The starting design is an 87-residue minibinder that lays several strands and a helix against a largely helical target, a coil containing protein from Pseudodesulfovibrio (possibly just one domain of it).

Target sequence: MNENAKIRELEAQVKRLQKDCAEAYQAFGHLSYYFDDDECKDCEKILDNLAAAANGDPRPHDDLHPWPRGKLTYVPDDEE

Starting design: MNLENLNIVRTVRRPDGETATFLIISSRTEDGEVVLDIYGPKLEIDANGRMVPGPDALVHSVVVEDPEREARRVQRLIARVDRLLPQ

Backbone model:
Amino acid sequence: MNENAKIRELEAQVKRLQKDCAEAYQAFGHLSYYFDDDECKDCEKILDNLAAAANGDPRPHDDLHPWPRGKLTYVPDDEE
Amino acid sequence: MNLENLNIVRTVRRPDGETATFLIISSRTEDGEVVLDIYGPKLEIDANGRMVPGPDALVHSVVVEDPEREARRVQRLIARVDRLLPQ
């Protein structure tokens, strides 16, 4: 009895996380439209992992590196 | 790719039998600017725990400033759609 209720609760939690992954996939996919092709190689791996997570599928890219570490650097356009 | 006459259509059948459509269509403003309108379904999780196209649509418009850059972006977008929405 309690074990079946716990299973249903965990399945609901998994579904909520899958929905979050689907929404993140679509939001990040939208933002990635504006990236240059070199930036998009890492983005495509992240998107593939999000889509798989949203589908409950195994993660396709185990070797994903963290987003390249960087600072936002202001480059004044007027000085070029 | 000719962004001035773009008409990209991808369709996929939803689990309930209805059709979801992804569209990229170009148009021109009165000032002669080329605008891309990008239509696609909002993605949802169905009862089987699968990511599927839902009934709601998302719309996004882009003014083309650099045709070569926009063409590369459109090609990436189409390739992603083709991977996600199998026929």
């Amino acid at each position: 009895m309690n074990e079946n209720a716990k299973i249903r609760e965990l399945e609901a939690q998994v579904k909520r996380l899958q929905k979050d992954c689907a929404e993140a996939y679509q939001a990040f996919g939208h933002l990635s439209y504006y990236f240059d092709d070199d930036e998009c190689k890492d983005c495509e791996k992240i998107l593939d992992n999000l889509a798989a997570a949203a589908n409950g599928d195994p993660r396709p890219h185990d070797d994903l590196h963290p987003w390249p570490r960087g600072k936002l650097t202001y480059v004044p356009d007027d000085e070029e | 790719m000719n962004l001035e006459n773009l008409n990209i259509v991808r369709t996929v059948r939803r689990p309930d039998g209805e059709t979801a459509t992804f569209l990229i269509i170009s148009s021109r403003t009165e000032d002669g600017e080329v605008v891309l309108d990008i239509y696609g379904p909002k993605l949802e999780i169905d009862a089987n725990g699968r990511m599927v196209p839902g009934p709601d649509a998302l719309v996004h418009s882009v003014v083309v400033e650099d045709p070569e850059r926009e063409a590369r972006r459109v090609q990436r977008l189409i390739a992603r759609v083709d991977r996600l929405l199998p026929q």

All structures and binding effects described here are computed predictions, not laboratory measurements.

On the binder's strands, Leu43 rests against target Tyr25 and Gln26, while Ile45 and Met51 cover the patch around target Ala22 and Ala54. The binder's helix surrounds target Tyr33 and offers arginines to the target's acidic Asp37 and Glu44. Each candidate makes its replacements in the running best, initially this design.

What verdict describes V9T with G40E, at binder positions that have no steady hold on the target?

Improvement, as predicted, and both are carried forward. Thr9 stays out of contact, but Glu40 reaches target His30, while binder Arg80 trades its salt bridge with target Glu44 for contact with Gly29. A side chain where glycine had none may add useful surface, though neither replacement is tested alone.

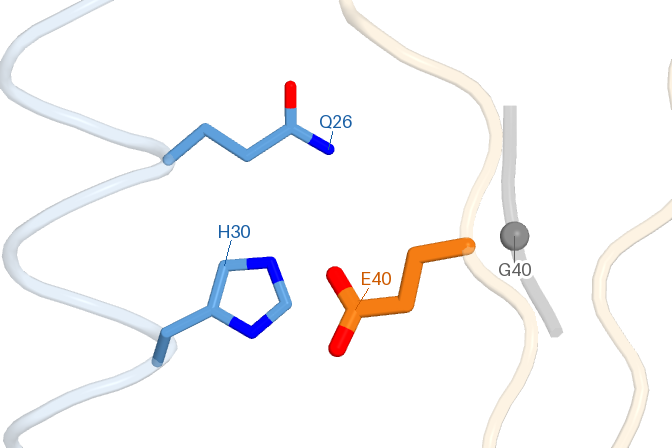
G40E beside target Gln26 and His30, with the old residue in gray, the new in orange and the target's in blue. In every panel, a dashed line is a polar contact in that particular model; the text counts only contacts that most of the models share.

Would I45S with E70P hurt binding, given that Ile45 lies against target Lys15, Gln18, Lys19 and Ala54, and Glu70 hydrogen-bonds to target Tyr33?

Yes, it is predicted to hurt badly, and no reliable bound arrangement emerges. Serine gives up nonpolar surface and proline can disrupt a helix, so either could be responsible.

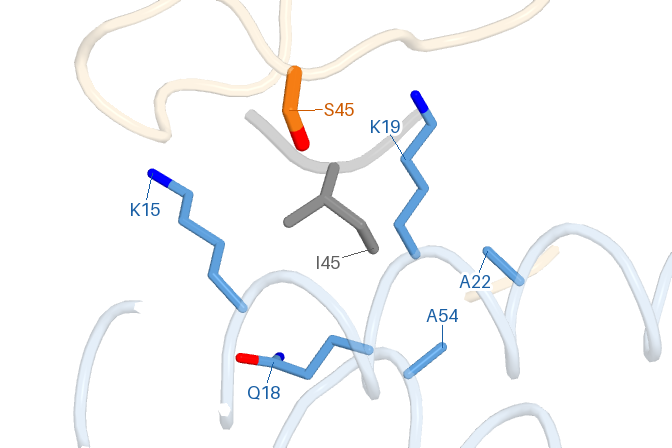
I45S laid onto the earlier pose, with target Lys15, Gln18, Lys19, Ala22 and Ala54.

How would P41G with L77F change engagement, when Pro41 makes a backbone hydrogen bond to target Gln26 and Leu77 leans on target Tyr33?

Predicted engagement weakens greatly, and the binder cannot be placed with confidence. Glycine may loosen the strand, or phenylalanine may crowd the tyrosine.

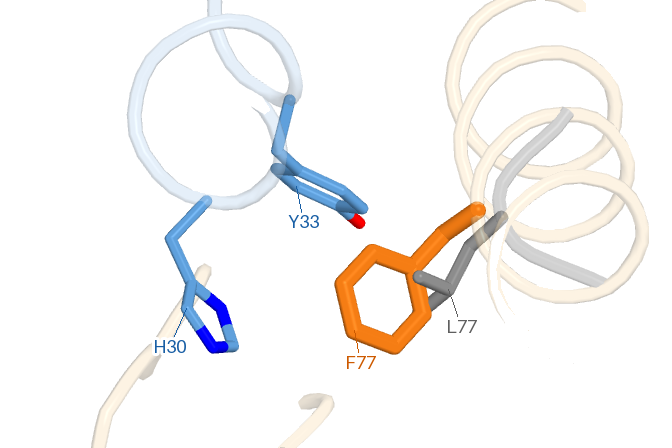
L77F with target His30 and Tyr33.

What is the verdict on M51Y with E70M, where Met51 touches target Ala22, Ala51 and Ala54, and Glu70 bonds to target Tyr33?

Decline, by prediction. Tyr51 keeps the backbone bond to target Asn55 but exchanges target Ala51 for Lys19, and Met70 loses contact. The binder shifts, and its Ile45 gives up much of its packing. The ring may be too bulky for this alanine-lined patch, though the lost hydrogen bond could also matter.

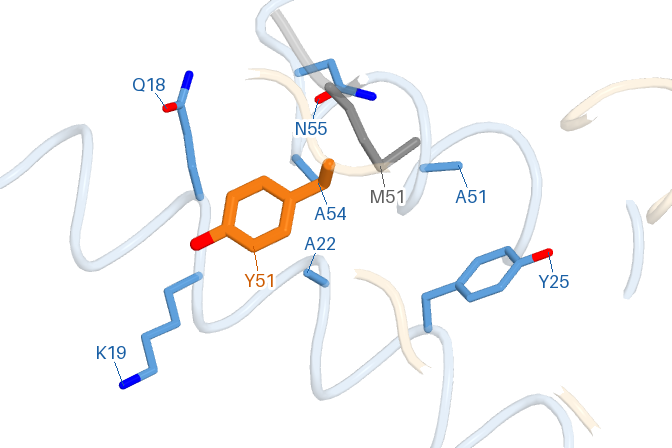
M51Y among target Gln18, Lys19, Ala22, Tyr25, Ala51, Ala54 and Asn55.

Would I45L alone hurt the binder's hold, with isoleucine currently spanning target Lys15, Gln18, Lys19 and Ala54?

Yes, weaker binding is expected. Leucine retains only target Gln18 and Lys19. Since the two side chains are equal in size and similarly nonpolar, shape probably matters: isoleucine branches next to the backbone, which also suits a strand.

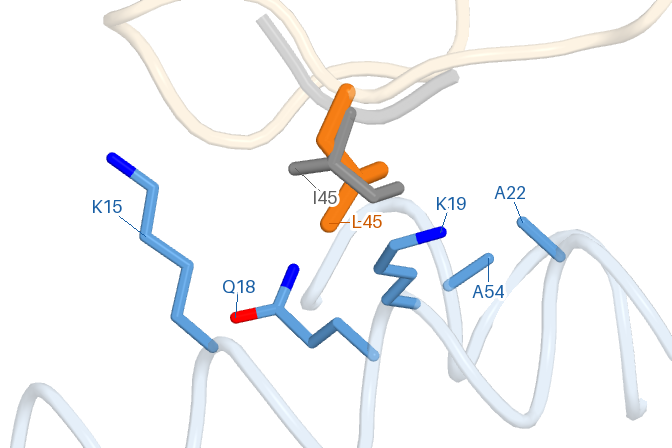
I45L with target Lys15, Gln18, Lys19, Ala22 and Ala54.

How would engagement respond to E18S with L84T, where binder Glu18 has no steady contact and Leu84 meets target Tyr25?

It strengthens in the prediction, and this candidate becomes the running best. Ser18 makes no contact, and Thr84 still meets the tyrosine. Binder Glu40 gains a hydrogen bond to target Gln26, while binder Ile38 leaves target Tyr33. A small polar residue may suit the tyrosine's edge, but the credit cannot be divided.

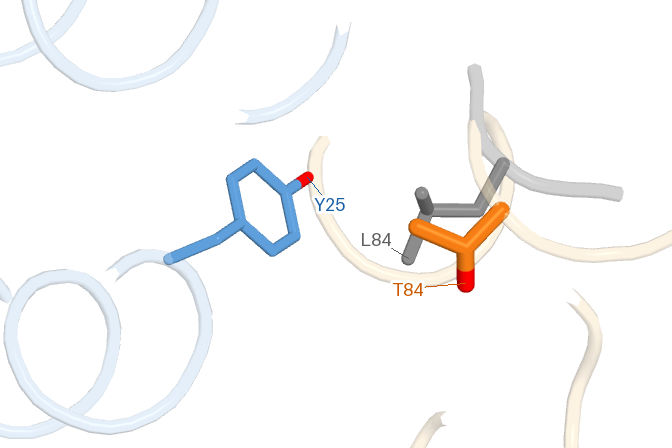
L84T beside target Tyr25.

What follows from E40Y with I45W, replacing the glutamate bonded to target Gln26 and the isoleucine by target Lys19 and Ala54?

Decline, and the predicted drop is large. Neither ring finds steady contact. The binder shifts, losing the bonds from its Gly49 and Arg50 to target Gln18 and Asn55. Tryptophan may be too large for the site, although Tyr40 could contribute.

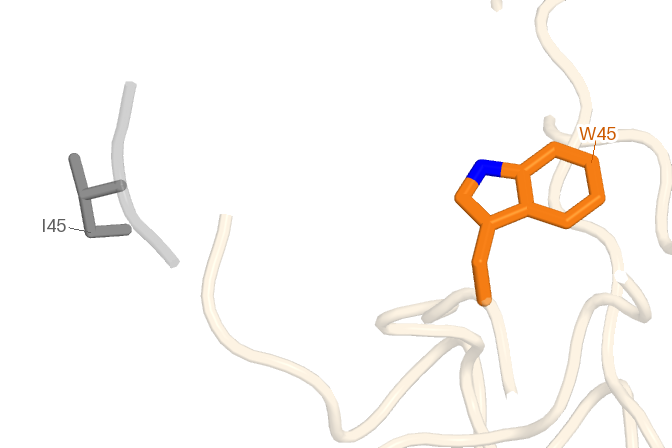
I45W with the old binder laid onto the new pose and no target residue near enough to draw.

Would I45Y by itself hurt binding at isoleucine's patch of target Lys15, Gln18, Lys19 and Ala54?

Yes, severely, according to the prediction. Tyr45 bonds to the backbone of target Gln18 and Ala54 and touches Lys19 and Ala22. However, binder Pro41 and Gly49 lose their backbone bonds to the target, suggesting that accommodating the ring costs more than it returns.

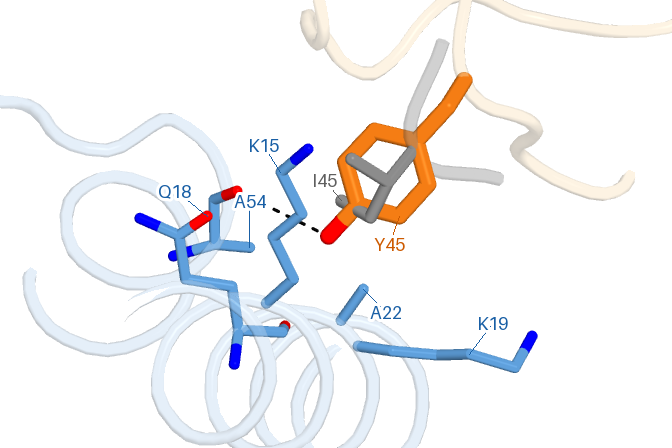
I45Y with target Lys15, Gln18, Lys19, Ala22 and Ala54.

How would I45T with T84A alter engagement, trimming the residues that meet that same patch and target Tyr25?

Modelled engagement weakens. Thr45 only grazes target Lys19 and Ala22, and Ala84 hardly reaches the tyrosine. Threonine branches like isoleucine but is shorter and more polar, so branching alone may be insufficient, though the loss could come from either site.

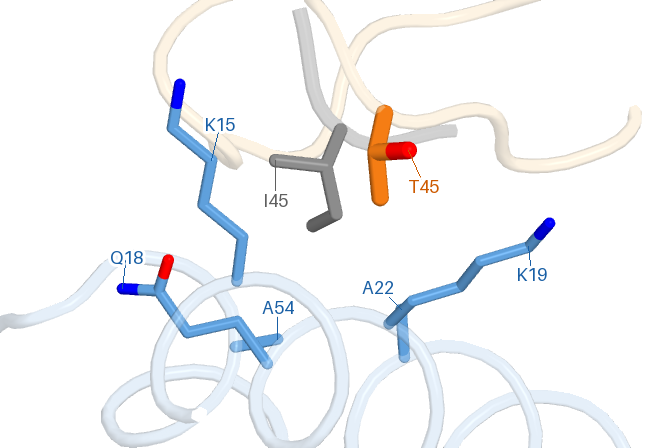
I45T with target Lys15, Gln18, Lys19, Ala22 and Ala54.

Which word sums up L36Y, at a strand leucine that just brushes target Tyr33?

Decline, predicted to be steep. No dependable placement remains, so contacts cannot explain it. Perhaps the leucine supports the binder's own fold in a space too tight for tyrosine.

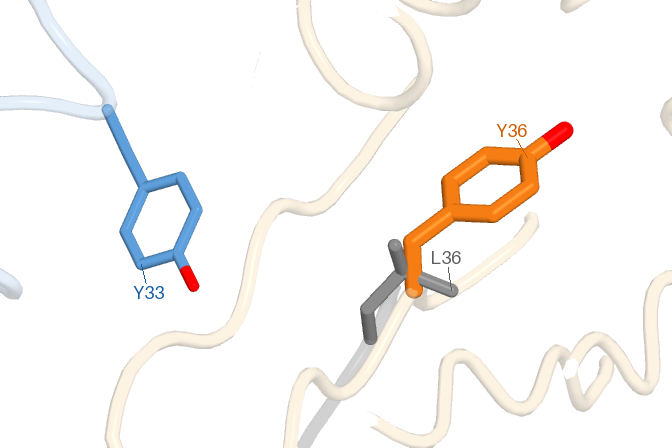
L36Y near target Tyr33.

Would K42L with L77W hurt, given that loop residue Lys42 skims target Gln26 and Leu77 rests on target Tyr33?

Yes, predicted binding suffers greatly. Both new residues keep the old partners, and although binder Leu58 leaves target Gln26, other contacts appear. The contacts do not explain so large a loss.

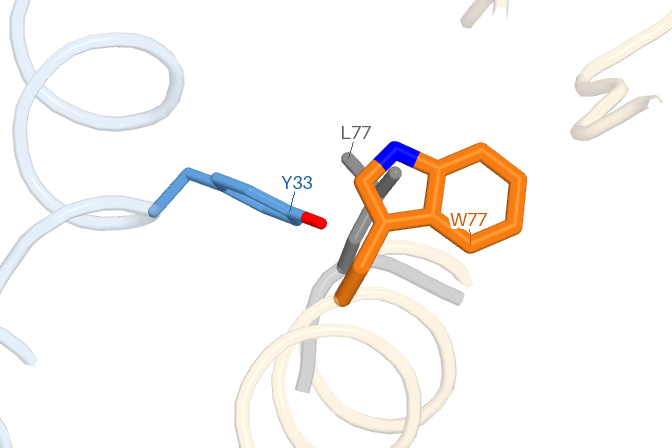
L77W against target Tyr33.

What would A47S with R80I do to engagement, when Ala47 grazes target Lys15 and Arg80 lies along target Tyr25 and Gly29?

It is computed to weaken sharply. Ser47 has no steady contact, Ile80 meets target Leu47 instead, and binder Val62 and Glu70 lose target Tyr34 and Tyr33, respectively. Arginine's reach and charge may help seat the helix, but its role is not isolated.

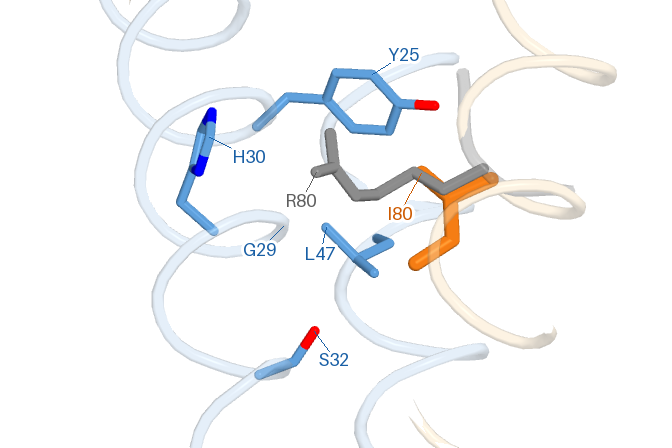
R80I with target Tyr25, Gly29, His30, Ser32 and Leu47.

What verdict fits L85F, at a loop leucine with no lasting target contact?

Improvement, in predicted binding, so Phe85 joins the running best. It makes no steady contact itself. Elsewhere, binder Ile38 regains target Tyr33, binder Arg72 settles against target Asp37, and binder Arg76 bonds to the backbone of target Ser32, while binder Glu40 loses its bond to target Gln26. The benefit seems indirect, perhaps through the seating of the adjoining helix.

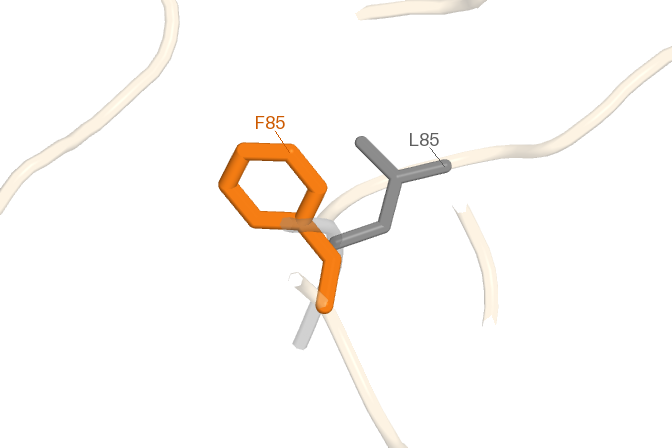
L85F with the old binder laid onto the new pose and no target residue near enough to draw.

Would H60L hurt binding by replacing a histidine that touches and hydrogen-bonds to target His30?

No, little effect is predicted, and the running best stands. Leu60 meets target Tyr33 instead. Binder Glu40 regains its bond to target Gln26, while binder Met51 and Leu77 lose target Tyr25 and Tyr33, respectively. Gains and losses may roughly cancel.

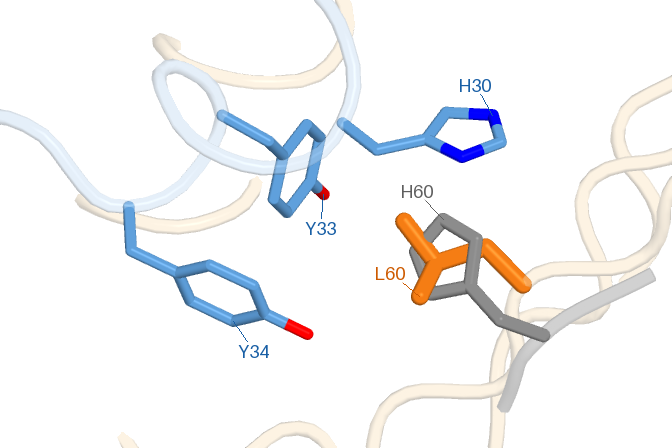
H60L with target His30, Tyr33 and Tyr34.

How would R76D change engagement, when Arg76 bonds to the backbone of target Ser32, Tyr33 and Phe35, touches Cys40, and forms salt bridges with Asp37 and Glu44?

Predicted engagement falls drastically, with no trustworthy bound arrangement. Aspartate is short, cannot donate hydrogen bonds through its charged side chain, and brings negative charge to an acidic patch. It probably turns attraction into repulsion.

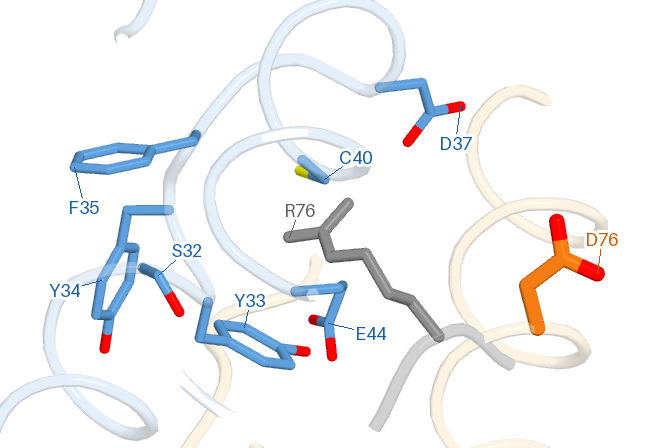
R76D laid onto the earlier pose, with target Ser32, Tyr33, Tyr34, Phe35, Asp37, Cys40 and Glu44.

What comes of I45F, where isoleucine contacts target Lys15, Gln18, Lys19 and Ala54?

Decline is the prediction. Phe45 sits against target Lys19 and Ala22, and binder Leu43 and Gly49 lose their backbone bonds to target Gln26 and Gln18. Even a wholly nonpolar ring appears to disturb the close fit of the strands.

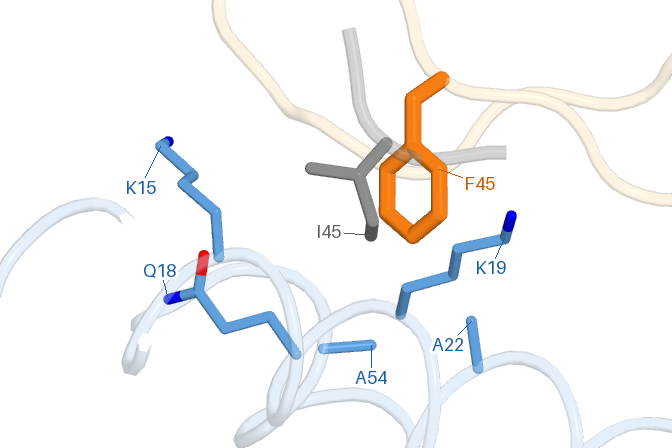
I45F with target Lys15, Gln18, Lys19, Ala22 and Ala54.

Would A47R hurt binding, at a loop alanine that scarcely reaches target Lys15?

No, the prediction is about unchanged, and the replacement is not kept. Arg47 makes no steady contact and probably points into solvent.

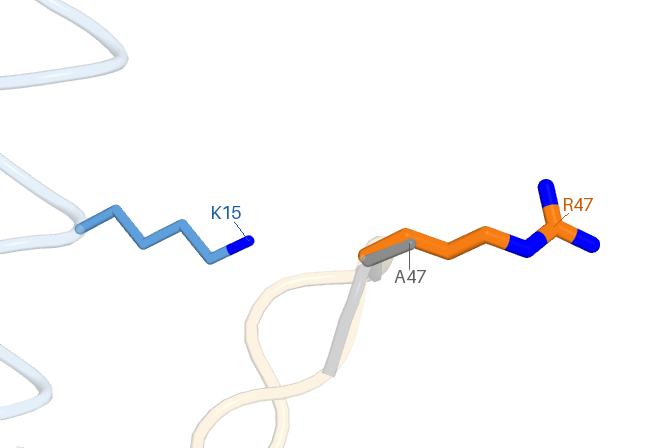
A47R near target Lys15.

How would H60Y with R72H affect engagement, given that His60 bonds to target His30 and Arg72 forms a salt bridge with target Asp37?

It is expected to weaken greatly. Tyr60 stays against target His30 and bonds to its backbone, while His72 only brushes the aspartate. Losing the salt bridge is a plausible cause, since histidine is shorter and mostly neutral, but the tyrosine may share responsibility.

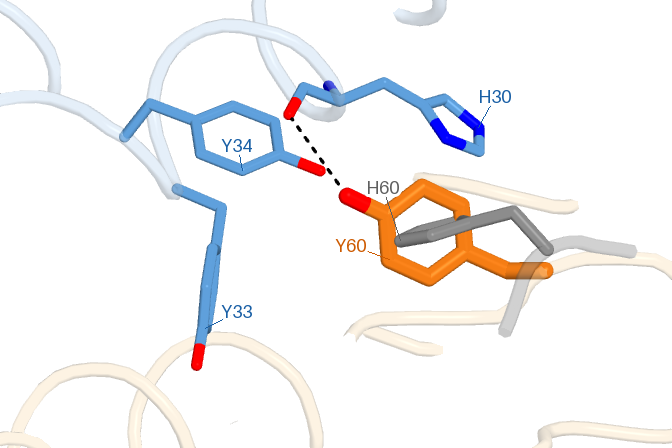
H60Y with target His30, Tyr33 and Tyr34.

Which design comes out best overall?

It is the candidate carrying V9T, E18S, G40E, L84T and L85F. Its predicted binding is far better than the start's, and its interface is modelled with confidence.

Final design: MNLENLNITRTVRRPDGSTATFLIISSRTEDGEVVLDIYEPKLEIDANGRMVPGPDALVHSVVVEDPEREARRVQRLIARVDRTFPQ

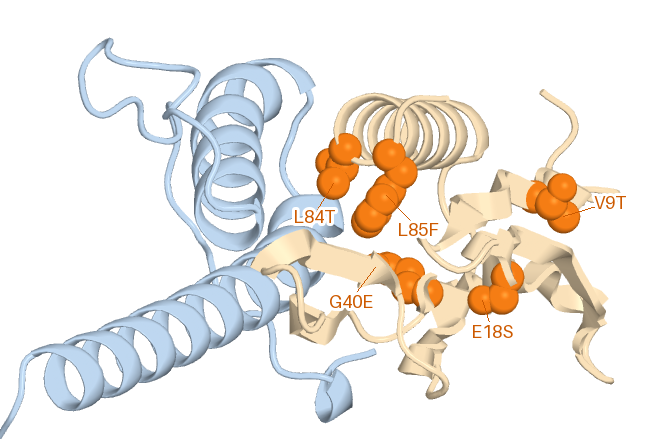
The final complex, with the target pale blue, the binder pale orange and side chains that differ from the start as orange spheres.

What does this target want from a binder?

Along the binder's strands, the predictions favor closely fitting nonpolar side chains: Leu43 against target Tyr25 and Gln26, Met51 on the alanine patch, and especially Ile45. Leucine, phenylalanine and tyrosine each do worse at position 45, as do paired replacements containing serine, threonine or tryptophan. Backbone hydrogen bonds to target Gln18, Gln26 and Asn55 appear worth preserving.

On the binder's helix, they favor long, positive side chains facing target Asp37, Glu44 and Asp48. The evidence is clearest for binder Arg76, with Arg72, Arg80 and Arg83 supplying further salt bridges. Binder Glu70, Arg73 and Leu77 hold target Tyr33 through hydrogen bonds and packing, and the binder's small Thr84 bonds to target Tyr25.

The predictions argue against negative charge at binder position 76, tyrosine at 36 and, on evidence from pairs only, aromatic rings at 51 or 77. They tolerate leucine at 60 and arginine at 47. The favored designs keep the central contacts and change the margins, sometimes at residues with no steady target contact at all.